Student: A leucine near the target's N-terminus stands out, nestled among side chains from the binder's helices. The target is hydrogenase maturation factor HybF from Escherichia coli O6:H1: MHELSLCQSAVEIIQRQAEQHDVKRVTAVWLEIGALSCVEESAVRFSFEIVCHGTVAQGCDLHIVYKPAQAWCWDCSQVVEIHQHDAQCPICHGERLRVDTGDSLIVKSIEVE

The starting design is an 83-residue minibinder: QPPVRVKITPLSGGRRRLEFLDLPRDGGSGSFDEALARFSRAEFLRFRRLFLEKLREKGPKYKEEVERYKKQFARVYKRVFEQ

Co-folded model of the target and the binder:
């Protein structure tokens, strides 16, 4: 997973939404990063700041929120949250998990003027 | 294309918070070079300048890394904008 490509996509979404909602300036952005992603936070902050130059989000405060992955546990037949690769079910300690999500970056919310 | 559902919360001073409720998960991936190729010429040159400037500010121990990125930027620029 590459931080620049993800940051470009995030800023494109922010610009589109800012245009649709008559936003003058984006002052803060919350990015949600899946806990299982191979994304370095420092690289995201580095790239995001640069990609924002010349946009309504230039100079905004960047907040990164980590989202636990969701997995189906075949042993106890329920969805559970996991925070790292190769985890065991937190309820029954079984290892038969199907991980459904956990490796993406999305724009969760923004504060605007 | 239907609009993204957004929850809007007024804040003090005329500010607003926009929470995006159904943005598709972006599983899209791209190498650094593919991402650079998405820029316009002006965006590419601005990104290159700022990226190298910030990398140099990390100190002289990053000098070799700066030179490697300069070459990478030059290769992508030639491929995308000089044809």
């Amino acid at each position: 997973m590459h931080e620049l490509s993800l940051c470009q996509s995030a800023v494109e979404i922010i610009q589109r939404q800012a245009e649709q909602h008559d936003v003058k300036r984006v002052t803060a952005v919350w990015l949600e990063i899946g806990a299982l992603s191979c994304v370095e936070e420092s690289a995201v902050r580095f790239s995001f700041e640069i990609v924002c130059h010349g946009t309504v989000a230039q100079g905004c405060d960047l907040h990164i929120v980590y989202k636990p992955a969701q997995a189906w546990c075949w042993d106890c037949s329920q969805v559970v949250e996991i925070h790292q690769h190769d985890a065991q079910c937190p309820i029954c300690h079984g290892e038969r998990l199907r991980v459904d999500t956990g490796d993406s970056l999305i724009v969760k919310s923004i504060e605007v003027e | 294309q239907p609009p993204v559902r957004v929850k809007i919360t007024p804040l003090s001073g005329g500010r607003r918070r926009l929470e995006f409720l159904d943005l598709p998960r972006d599983g899209g991936s791209g190498s650094f070079d593919e991402a650079l190729a998405r820029f316009s010429r002006a965006e590419f040159l601005r990104f290159r300048r700022l990226f190298l400037e910030k990398l140099r500010e990390k100190g002289p121990k990053y000098k070799e890394e700066v030179e490697r990125y300069k070459k990478q930027f030059a290769r992508v620029y030639k491929r995308v904008f000089e044809q």

Tutor: Every structure and binding verdict here comes from prediction rather than measurement.

Student: Binder loop residue Gly30 only grazes target His2 and Ser5. Hypothetically, would p.Gly30Leu make binding worse or better?

Tutor: Slightly better, by prediction, so it carries forward. Leucine rests against target Ser5 and hydrogen-bonds to it through the backbone, which may steady the loop.

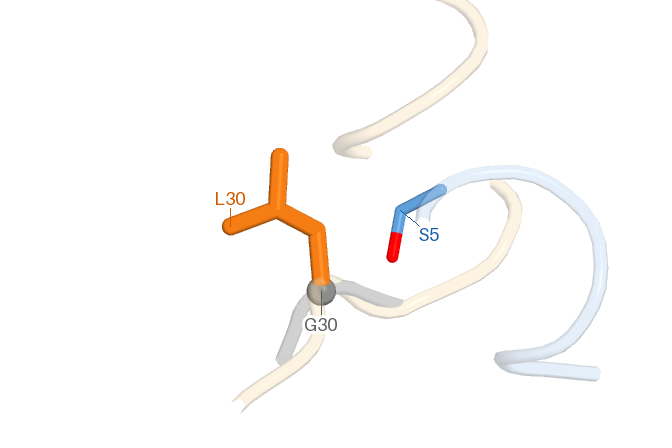
The p.Gly30Leu site beside target Ser5, with the old residue gray, the new orange and the target's residues blue. The close-ups each come from a single predicted structure, whose polar contacts are dashed; the text goes by what most predictions agree on, which may be fewer bonds.

Student: Binder strand residue Phe20 contacts target Gln17, Val107, Ser109 and Ile110. Your call on p.Phe20Leu: keep, cut, or indifferent?

Tutor: Indifferent; predicted binding is about flat, so phenylalanine stays. Leucine still reaches target Gln17 and Val107 and retains the backbone bond to Lys108, which apparently suffices.

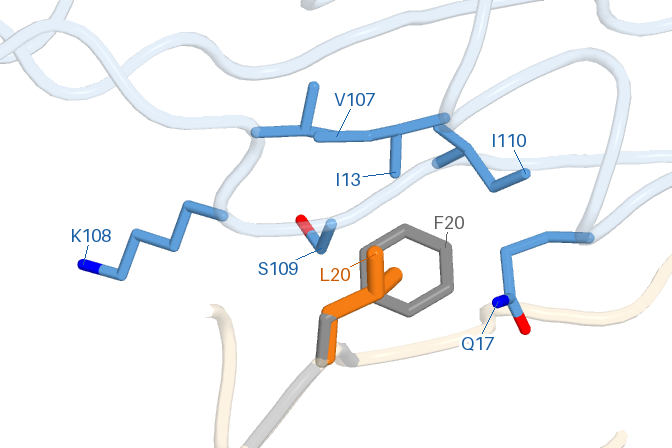
The p.Phe20Leu site with target Gln17, Val107, Lys108, Ser109 and Ile110.

Student: Phe51, in the binder's second helix, touches target Met1, Phe46 and Ile50. Would p.Phe51Leu lose grip?

Tutor: No, its modelled grip stays about the same, and it isn't adopted. Leucine gives up target Ile50 but still covers Met1 and Phe46, so a smaller hydrophobic residue seems adequate.

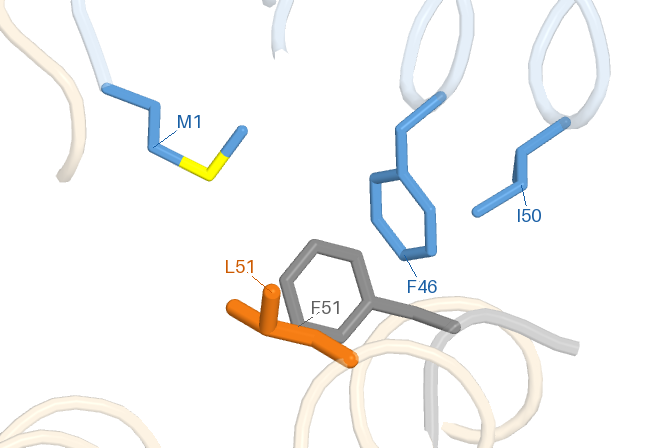
The p.Phe51Leu site with target Met1, Phe46 and Ile50.

Student: Binder strand residue Arg15 salt-bridges target Glu111, and loop residue Ser29 touches target His2 and Leu6. Which binds more tightly, p.Arg15Tyr + p.Ser29Gln or the best design so far?

Tutor: Neither; the predictions look equivalent, so nothing changes. Tyrosine hydrogen-bonds to target Glu113 and glutamine to His2, perhaps offsetting the lost bridge.

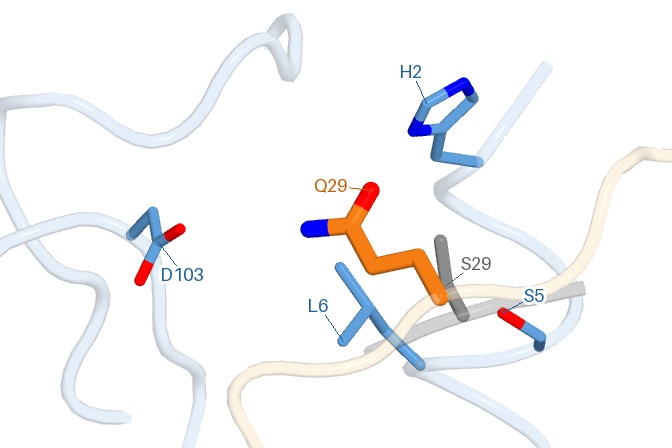
The p.Ser29Gln site with target His2 and Leu6.

Student: Binder Phe47, in the second helix, meets target Leu4, Ile50 and Val51. With that same serine changed too, is p.Ser29Glu + p.Phe47Val worse or better?

Tutor: Far worse, as computed. Glutamate finds no stable contact, valine reaches only target Ile50, and binder Phe32 and Ala35 leave target Leu4. A hydrophobic cluster probably loosens, though either mutation could contribute.

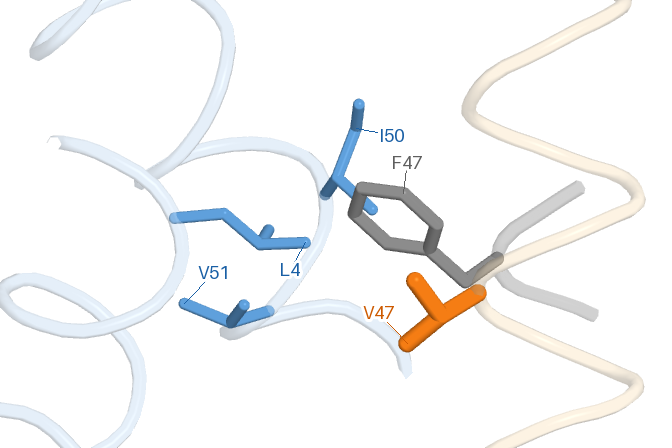
The p.Phe47Val site with target Leu4, Ile50 and Val51.

Student: Binder strand residue Arg16 hydrogen-bonds to the target backbone at His21 and Val112. Arg38, in the binder's first helix, bonds to target Gln8 and Glu12. Keep or cut p.Arg16Ile + p.Arg38Leu?

Tutor: Cut; predicted binding worsens. Isoleucine holds target Val112 but loses His21, and leucine merely brushes Gln8. Lost polar contacts may explain it, but this round can't apportion blame.

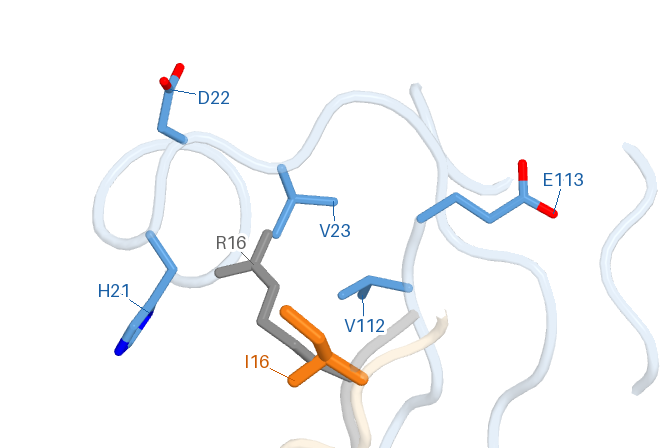
The p.Arg16Ile site with target His21, Asp22 and Val112.

Student: Binder strand residue Val6 skims target Gln17 and His21, while helix residue Arg46 skims target His53. Would p.Val6Ala + p.Arg46Val lose grip?

Tutor: Yes, its expected grip loosens. Alanine remains peripheral and the new valine meets target Ile50, while binder Phe47 loses target Val51 and binder Leu50 loses target His53. The second helix may sit less snugly, though neither mutation is isolated.

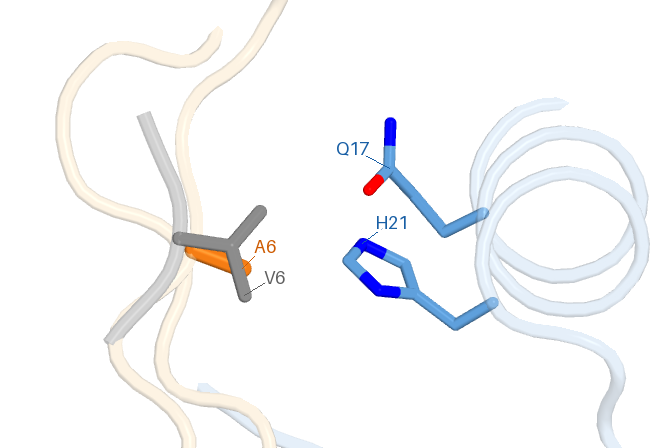
The p.Val6Ala site with target Gln17 and His21.

Student: Binder loop residue Arg25 lies against target Ser104 and Ile106, and binder Arg46 still skims target His53. Which binds more tightly, p.Arg25Val + p.Arg46Asn or the best design so far?

Tutor: The variant, by prediction, and both mutations carry forward. Valine tucks against target Ser9, Ala10, Ile13 and Leu105, pairing backbones with Leu105, while binder Leu23 pairs with target Val107. Asparagine hardly reaches target His53. A compact hydrophobic residue plausibly suits this groove between helix and strand, but the credit belongs to the pair.

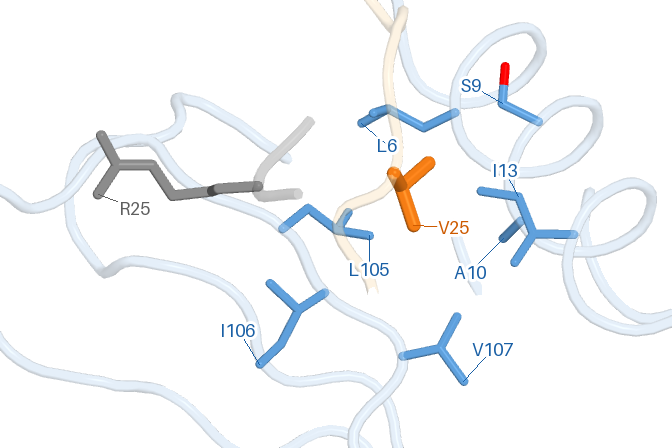
The p.Arg25Val site, old binder overlaid on the new pose, with target Ser9, Ala10, Ile13 and Leu105.

Student: Next door, binder Pro24 lightly touches target Ile13, Leu105 and Ile106. Would p.Pro24Leu be worse or better?

Tutor: Worse, in the model. Leucine leans on target Ile106, but binder Leu23 loses target Gln17 and binder Val25 loses target Ile13. Proline's rigidity probably positions its neighbours.

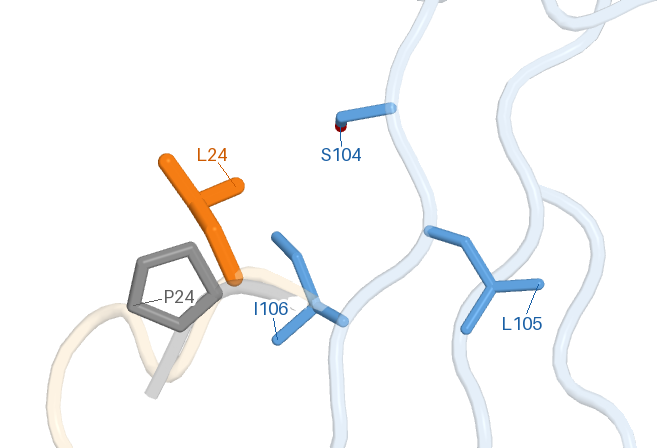
The p.Pro24Leu site with target Ser104, Leu105 and Ile106.

Student: Binder Arg38 bonds to target Gln8 and Glu12, and the adjoining loop's Phe39 contacts target Leu4 and Gln8. Your call on p.Arg38Thr + p.Phe39Met?

Tutor: Keep both; predicted binding improves, making this the best design so far. Both new residues only graze target Gln8, methionine also brushing Leu4. The contacts don't explain the gain.

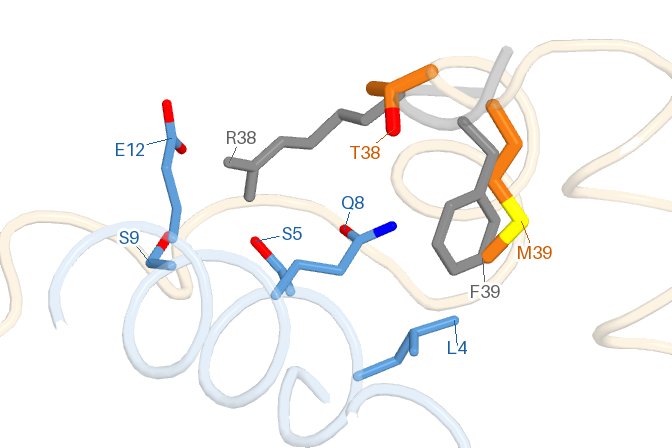
The p.Arg38Thr + p.Phe39Met sites with target Leu4, Gln8 and Glu12.

Student: Binder loop residue Gly14 scarcely reaches target Glu113. Would p.Gly14Tyr lose grip?

Tutor: No, its computed grip is much the same, and glycine stays. Tyrosine only skims target Val112 and Glu113, probably too peripheral to matter.

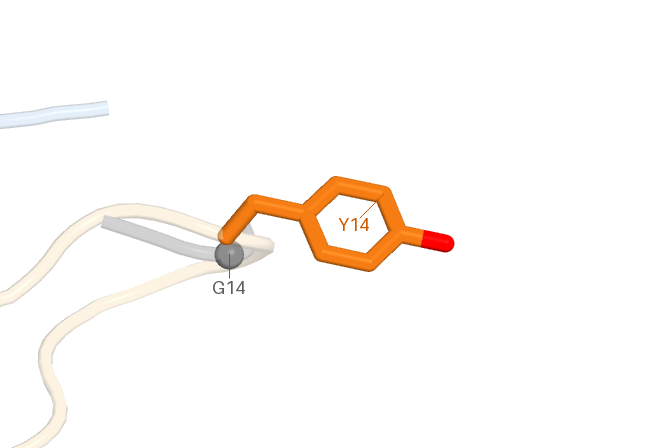
The p.Gly14Tyr site, with no target residue near enough to draw.

Student: Binder Leu30 rests on target Ser5 and hydrogen-bonds to it. Which binds more tightly, p.Leu30Val or the best design so far?

Tutor: The best design so far, by prediction. Valine loses both interactions, its backbone bonding to target His2 instead. The shorter, beta-branched side chain may fit this loop poorly.

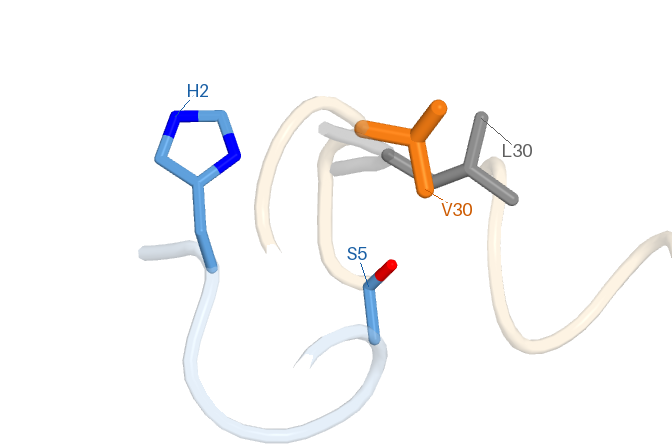
The p.Leu30Val site with target His2 and Ser5.

Student: Binder Val6 grazes target His21, and Leu50, in the binder's second helix, lies against target Ile50 and His53. Is p.Val6Asn + p.Leu50Lys worse or better?

Tutor: Far worse, as predicted, and the binder's placement is too uncertain to read contacts. Putting charge against a hydrophobic patch could be costly, but the asparagine may also contribute.

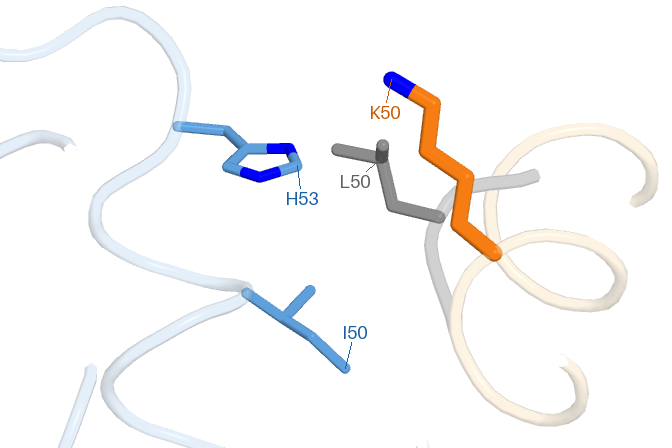
The p.Leu50Lys site with target Ile50 and His53.

Student: Binder Pro24 skims target Ile13, Leu105 and Ile106, while binder Phe47 contacts target Leu4 and Ile50. Keep or cut p.Pro24Ile + p.Phe47Val?

Tutor: Cut; modelled binding worsens greatly. Isoleucine makes only glancing contacts, and valine loses target Leu4. Both rounds containing p.Phe47Val fare very badly, suggesting the ring matters, though neither isolates it.

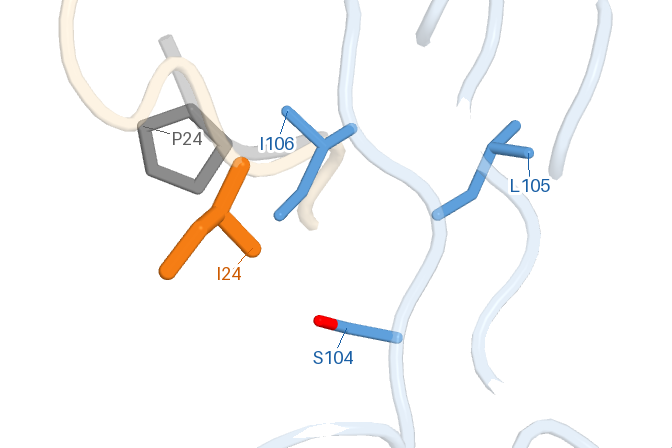
The p.Pro24Ile site with target Ser104, Leu105 and Ile106.

Student: Binder strand residue Arg17 salt-bridges target Glu111, and binder Phe51 contacts target Phe46 and Ile50. Would p.Arg17Tyr + p.Phe51Trp lose grip?

Tutor: No, its predicted grip holds about level, and neither is adopted. Tyrosine meets target Trp30, Ser109 and Glu111, hydrogen-bonding to Ser109, while tryptophan adds Ser47. The extra packing may balance the lost bridge.

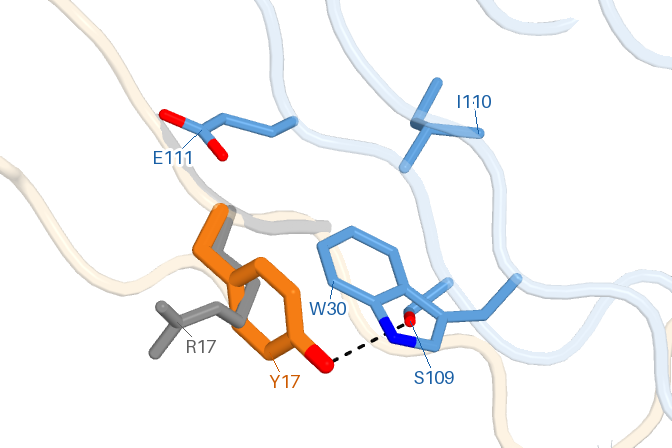
The p.Arg17Tyr site with target Trp30, Ser109 and Glu111.

Student: Binder loop residue Leu23 sits against target Ile13, Gln17 and Val107. With that same Phe51 changed too, which binds more tightly, p.Leu23Asn + p.Phe51Ile or the best design so far?

Tutor: The best design so far, by a wide predicted margin. The binder shifts: asparagine retains only target Val107, isoleucine adds target Leu4, and binder Val25 loses target Ser9 and Ala10. Since binder position 51 tolerates other hydrophobic residues, the polar asparagine is the likelier cause, though unproven.

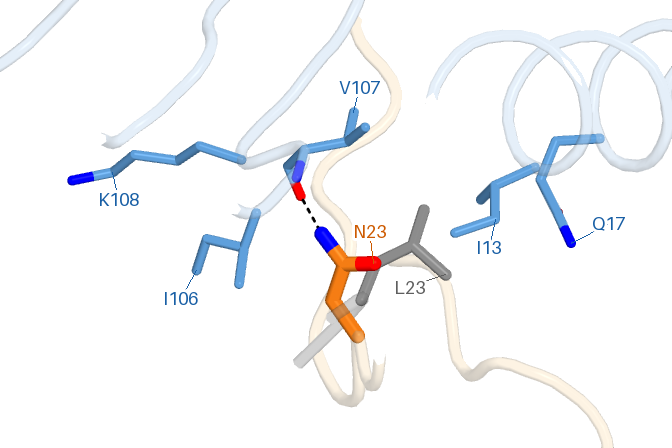
The p.Leu23Asn site with target Ile13, Gln17 and Val107.

Student: The backbone of binder loop residue Gly28 hydrogen-bonds to target Ser5. Would p.Gly28Ala be worse or better?

Tutor: Neither, as computed, so glycine stays. The bond survives, and the loop apparently has room for a methyl group.

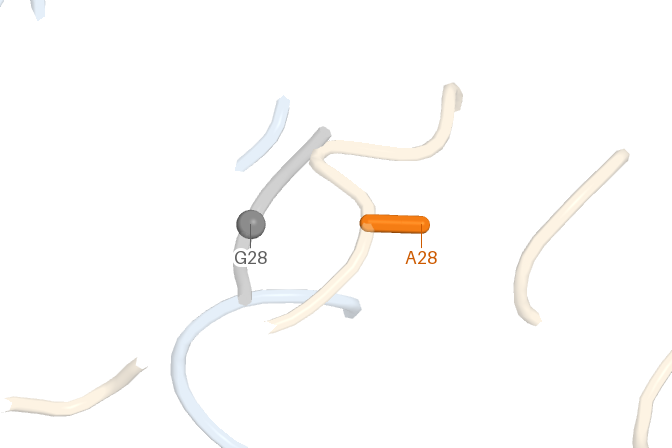
The p.Gly28Ala site, old binder overlaid on the new pose, with no target residue near enough to draw.

Student: Which design is best overall?

Tutor: The one carrying p.Arg25Val + p.Gly30Leu + p.Arg38Thr + p.Phe39Met + p.Arg46Asn, predicted to bind far better than the start, with a confidently modelled interface: QPPVRVKITPLSGGRRRLEFLDLPVDGGSLSFDEALATMSRAEFLNFRRLFLEKLREKGPKYKEEVERYKKQFARVYKRVFEQ

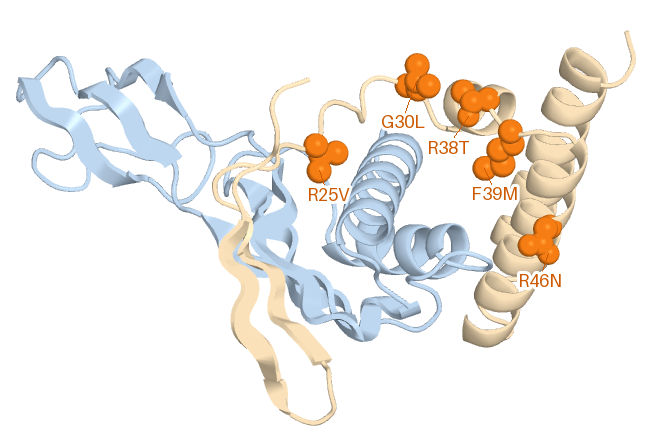
The final complex, target pale blue and binder pale orange, with side chains that differ from the start as orange spheres.

Student: So what does this target want from a binder?

Tutor: The predictions favor backbone pairing along the target strand from Leu105 to Val112, supplied by binder Arg16, Leu18, Phe20, Leu23 and Val25, with binder Arg15 and Arg17 making apparently replaceable salt bridges to target Glu111. In the binder loop, they favor aliphatic side chains at 23 and 25 facing target Ile13, proline between them, and leucine at 30.

They also favor hydrophobic cover for target Leu4, Phe46 and Ile50, from binder Phe32, Ala35, Leu36, Phe47, Leu50, Phe51 and Leu55, with binder Lys54 bridging to target Glu49. Binder positions 20 and 51 each accept leucine. Avoid replacing binder Pro24 or shortening Leu30 to valine and, on the evidence of paired mutations, avoid shrinking Phe47 or making Leu23 or Leu50 polar.